# Editing a nanobody against CRRSP14

The surface this nanobody covers lies mainly along two helices of Arabidopsis thaliana putative cysteine-rich repeat secretory protein 14 (CRRSP14). It mixes hydrophobic side chains with polar and charged ones, and the binder meets it chiefly through its CDR2 and CDR3 loops.

Target sequence: LNMNNPYLYHKCSANQGEYKLGSLYKKSLDSGIQQLSKDNEVFRGGFVYMDHTDPNGTLRVYITFQCRGDIYGSHCRSCFATARAELFKRCPRDKAAIIWYDQCFLEFSSISTGGKINYDDNICIDTARARPNAKTHTGDDSVLEFLRLFENLTNIAVTKRNNFVKDVEKPALYAAGEKRFGNKKIYVMVQCTHDLTPRACVECVNHNVRQFQDCYEDKPVGLKKGARVLGRSCNFRFERYPFVNAKTSPNYLKF

Starting nanobody: QVQLQESGGGLVQAGGSLRLSCTTSGFTFSYYAFSWFRQAPGEEREFVGAISWSGENTDYADSVKGRFTISRDNAKNTFYLQMNSLKTEDTAVYYCAADRSWYFFYESSRYDYWGQGTQVTVSS

All structures and binding outcomes here are computer predictions, not measurements. Numbering is sequential along each chain, with no antibody scheme. Each mutant is built on the baseline, the best design so far.

## Tyr103 to Thr and Glu107 to Lys

If these edits go into the binder, is the complex more or less stable? It is predicted to be about equally stable.

In CDR3, Tyr103 rests against target Glu151, Thr154 and Val202, whereas threonine meets Val209 and hydrogen-bonds to the backbone of Asn206. Binder residue 107 loses its backbone hydrogen bond to target Glu203. Gains and losses may cancel, and the baseline stays.

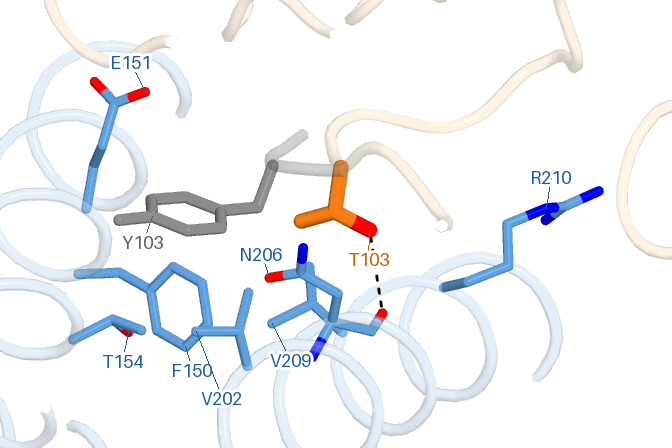
Tyr103 to Thr near target Thr154, Val202 and Asn206, with the old side chain gray, the new one orange and target residues blue. Only one of the repeated predictions is pictured each time, with dashes for its possible hydrogen bonds; a bond that most other predictions lack is treated as absent in the text.

## Tyr31 to Ser, Arg100 to Leu and Trp102 to Tyr

What's the verdict on this trio? Probably unfavourable, with weaker predicted binding.

Binder residue 31, in CDR1, has no lasting contact either way. In CDR3, Leu100 gains a backbone hydrogen bond to target Arg210, while Tyr102 gives up target Phe146 but hydrogen-bonds to Thr154. These contacts do not clearly explain a decline. None of the edits is kept.

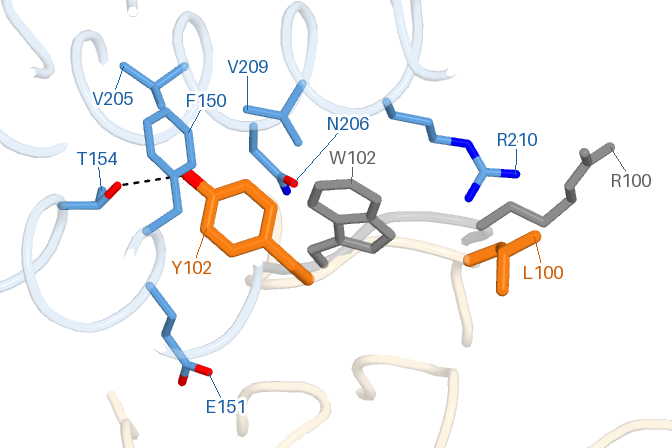
Trp102 to Tyr and Arg100 to Leu, with target Phe150, Thr154 and Arg210.

## Asn57 to His

Does Asn57 to His disrupt association with the target? Yes, modelled association is severely disrupted.

Asn57 hydrogen-bonds to target Glu151, as do its CDR2 neighbours. Histidine only grazes target Asn155, the binder shifts, and its Ser52 and Ser54 also lose their bonds to Glu151. The bulkier ring apparently does not fit this polar network, so Asn57 stays.

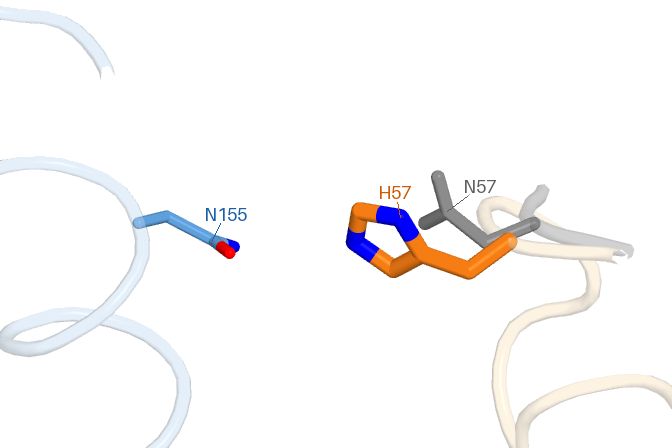
Asn57 to His beside target Asn155, with the old binder laid onto the new pose.

## Phe34 to Met and Trp102 to Tyr

Do these edits raise, lower or preserve binding? They raise predicted binding.

Binder residue 34, in CDR1, stays off the target. Tyr102 keeps tryptophan's contacts with target Leu147, Phe150 and Val209, adds Glu151 and Asn206, and hydrogen-bonds to Thr154. A ring with a polar tip plausibly suits this partly hydrophobic patch. Yet Tyr102 also appears in the earlier, probably weaker trio, and neither edit is tested alone, so neither can take the credit. Both enter the baseline.

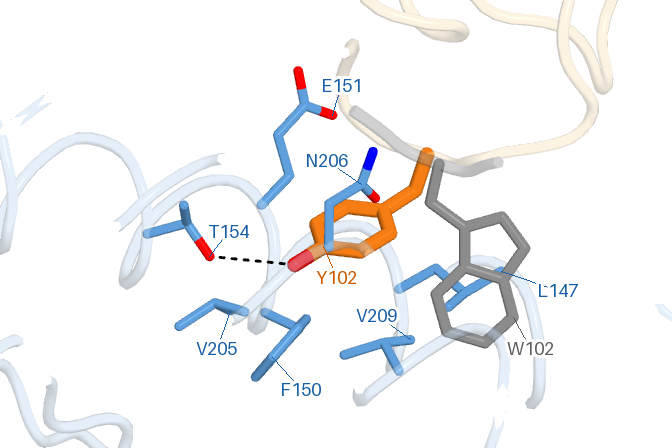
Trp102 to Tyr among target Leu147, Phe150, Thr154 and Val209.

## Ser35 to Gly and Ser108 to Pro

With these two serines replaced, is the complex more or less stable? Its computed stability is about the same.

Neither binder position, 35 in CDR1 or 108 in CDR3, holds a target contact before or after. Glycine loosens a backbone and proline restricts it, but together they seem tolerated here. The baseline keeps both serines.

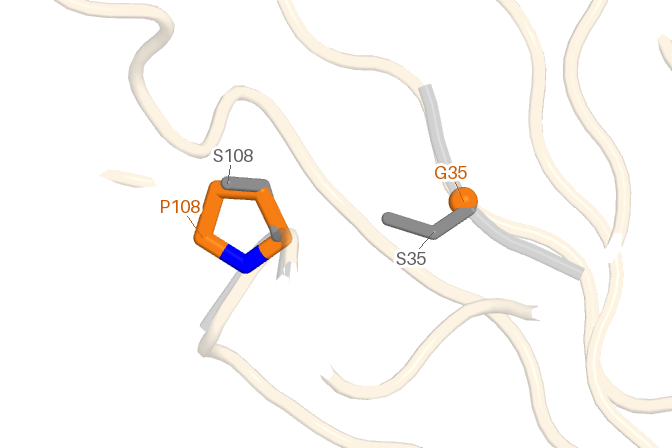
Ser35 to Gly and Ser108 to Pro, with no target residue close enough to draw.

## Glu107 to His

What's the verdict on Glu107 to His? Favourable: predicted binding improves.

Binder Glu107 makes a backbone hydrogen bond to target Glu203, but also places a negative charge near that acid. Histidine keeps the backbone bond and adds one from its side chain. Replacing repulsion with a hydrogen-bond donor likely explains the gain, and His107 joins the baseline.

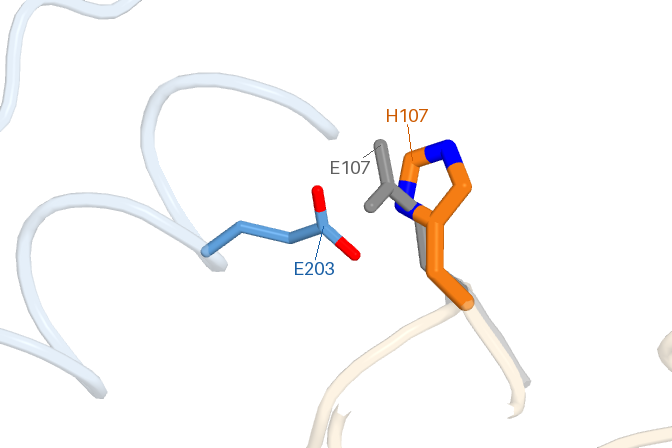
Glu107 to His beside target Glu203.

## Arg100 to Lys, Phe105 to Trp and His107 to Glu

Do these CDR3 edits disrupt association? Yes, they are predicted to weaken it.

Lys100 gains a backbone hydrogen bond to target Arg210, and Trp105 covers target Glu203, Asn206 and His207 just as phenylalanine does. Glu107 again sets an acid beside Glu203. It is the likeliest cause, since it reverses an edit that helps on its own. The baseline stands.

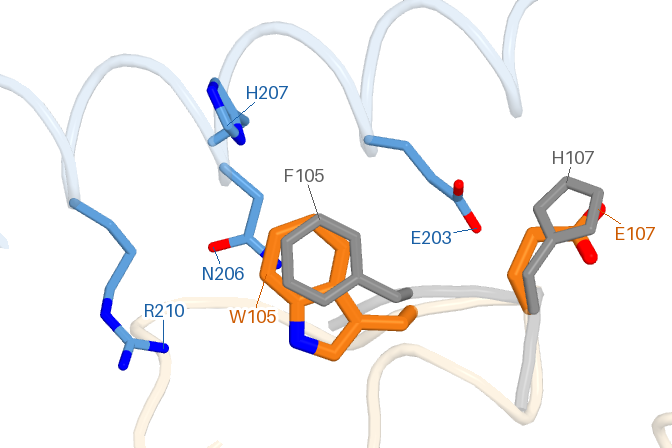
Phe105 to Trp and His107 to Glu, with target Glu203, Asn206 and His207.

## Phe27 to Arg, Met34 to Phe and His107 to Glu

Does this combination raise, lower or preserve binding? It lowers modelled binding.

Binder positions 27 and 34, both in CDR1, form no lasting target contact with either side chain. Glu107 trades histidine's side-chain bond to target Glu203 for like-charge repulsion. That could account for the drop, although indirect CDR1 effects remain possible. Nothing carries forward.

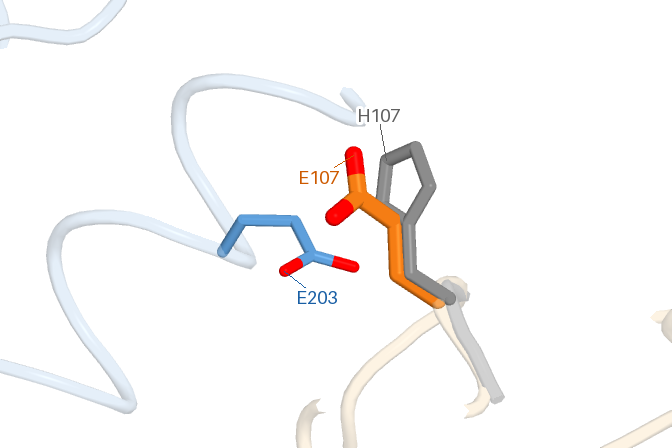
His107 to Glu beside target Glu203.

## Arg100 to Glu, Phe105 to Trp and His107 to Glu

If these edits go in, is the complex more or less stable? Less stable, the prediction says.

Binder residue 100 only brushes target Arg210, even as an acid that might pair with it. Trp105 keeps phenylalanine's partners, while Glu107 again faces the negative charge of target Glu203. Suspicion falls on position 107, and the baseline is unchanged.

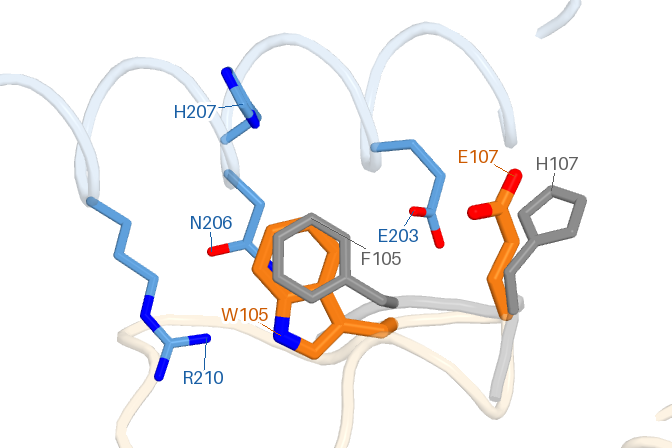
Phe105 to Trp and His107 to Glu near target Glu203, His207 and Arg210.

## Tyr102 to Phe and Phe105 to His

What's the verdict on this pair? Strongly unfavourable, with much weaker binding expected.

Without a hydroxyl, binder Phe102 loses the hydrogen bond to target Thr154 and lies against the hydrophobic Leu147, Phe150, Val209 and Val221. Binder His105 hydrogen-bonds to target Glu203 but leaves His207, while binder His107 loses its own side-chain bond to Glu203. Either edit could contribute to the drop, and neither is kept.

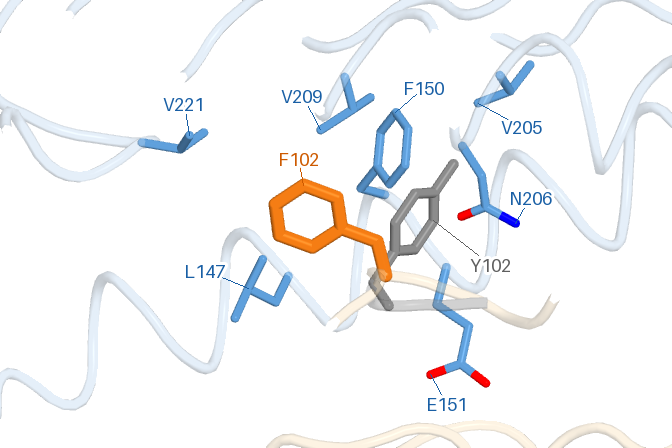
Tyr102 to Phe among target Leu147, Phe150, Val209 and Val221.

## Glu56 to Asp and His107 to Glu

Do these edits disrupt association with the target? Yes, computed association is weaker.

In CDR2, Glu56 skims target Glu151 and Asn152, whereas the shorter Asp56 forms a salt bridge with Arg148. However, binder residue 107 loses its side-chain bond to target Glu203, and binder Tyr103 and Phe104 lose backbone bonds to target Asn206. The CDR3 losses seem to outweigh the bridge, and both edits are dropped.

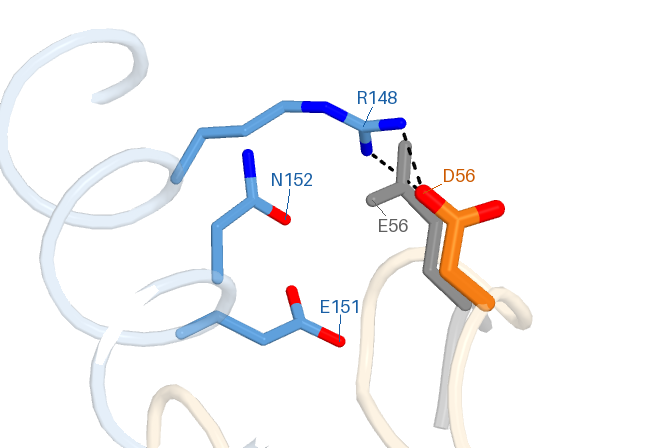
Glu56 to Asp near target Arg148, Glu151 and Asn152.

## Phe105 to Trp and His107 to Gln

Does this pair raise, lower or preserve binding? It raises predicted binding slightly.

Binder Trp105 lays a larger ring on the same target residues, Glu203, Asn206 and His207. Gln107 lacks histidine's side-chain bond to Glu203 but keeps the backbone bond and rests against that acid, while binder Arg110 gains a salt bridge to it. Glutamine has roughly glutamate's shape without the charge, which may explain why this mutant fares better than those pairing Trp105 with Glu107. The small gain cannot be assigned to either edit, and both join the baseline.

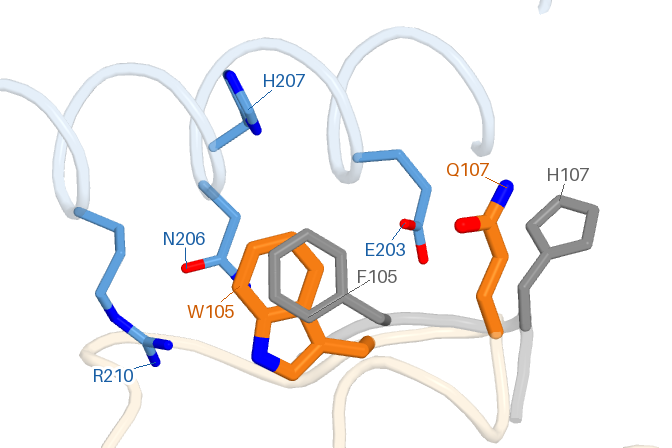
Phe105 to Trp and His107 to Gln, with target Glu203, Asn206 and His207.

## Tyr102 to Arg

If Tyr102 to Arg goes into the binder, is the complex more or less stable? It is modelled as far less stable.

Binder Tyr102 nestles among target Phe150, Glu151, Asn206 and Val209 and hydrogen-bonds to Thr154. With arginine, the nanobody docks differently, and this residue instead forms a salt bridge with target Asp39 and touches Glu41. A flexible, charged chain is probably costly to bury in the original patch. Tyr102 stays.

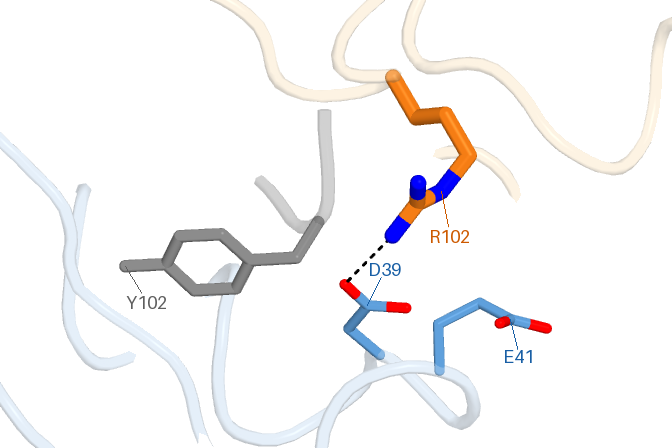
Tyr102 to Arg near target Asp39 and Glu41, with the old binder laid onto the new pose.

## Trp105 to His

What's the verdict on Trp105 to His? Very unfavourable: predicted binding falls sharply.

Binder His105 gains a hydrogen bond to target Glu203 and still touches Asn206, but loses tryptophan's contact with His207. The same exchange occurs when histidine replaces phenylalanine here. This suggests that covering the helix with a larger, less polar ring matters more than the extra bond. The baseline keeps Trp105.

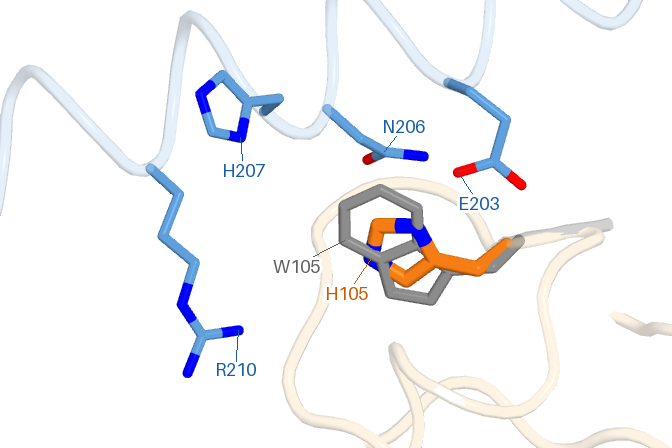
Trp105 to His beside target Glu203, Asn206 and His207.

## The resulting nanobody

The best design carries Phe34 to Met, Trp102 to Tyr, Phe105 to Trp and Glu107 to Gln, and is predicted to bind far better than the starting nanobody.

Final sequence: QVQLQESGGGLVQAGGSLRLSCTTSGFTFSYYAMSWFRQAPGEEREFVGAISWSGENTDYADSVKGRFTISRDNAKNTFYLQMNSLKTEDTAVYYCAADRSYYFWYQSSRYDYWGQGTQVTVSS

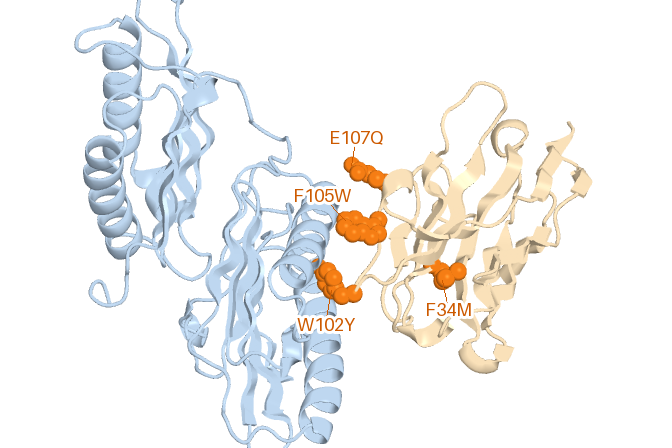
The final complex, with the target pale blue, the binder pale orange and side chains that differ from the start as orange spheres.

## What this target wants from a binder

The predictions favour a run of aromatic side chains in CDR3. Tyrosine at 102 combines packing against target Phe150 and Val209 with a hydrogen bond to Thr154. Phenylalanine or tryptophan at 105 reaches target His207. Binder Tyr103 and Tyr106 cover target Val202, although threonine at 103 is tolerated alongside Lys107. At 107, beside target Glu203, a polar, non-acidic side chain such as histidine or glutamine is preferred.

Polar contacts complete the modelled interface. In CDR2, Ser52, Trp53, Ser54 and Asn57 hydrogen-bond to target Glu151. Binder Glu56, Asp59, Asp99 and Arg110 form salt bridges with target Arg148, Arg199, Arg210 and Glu203, respectively.

The predictions argue against histidine at binder positions 57 and 105, arginine at 102 and glutamate at 107. They also suggest that a new hydrogen bond or salt bridge need not repay the packing lost along with it.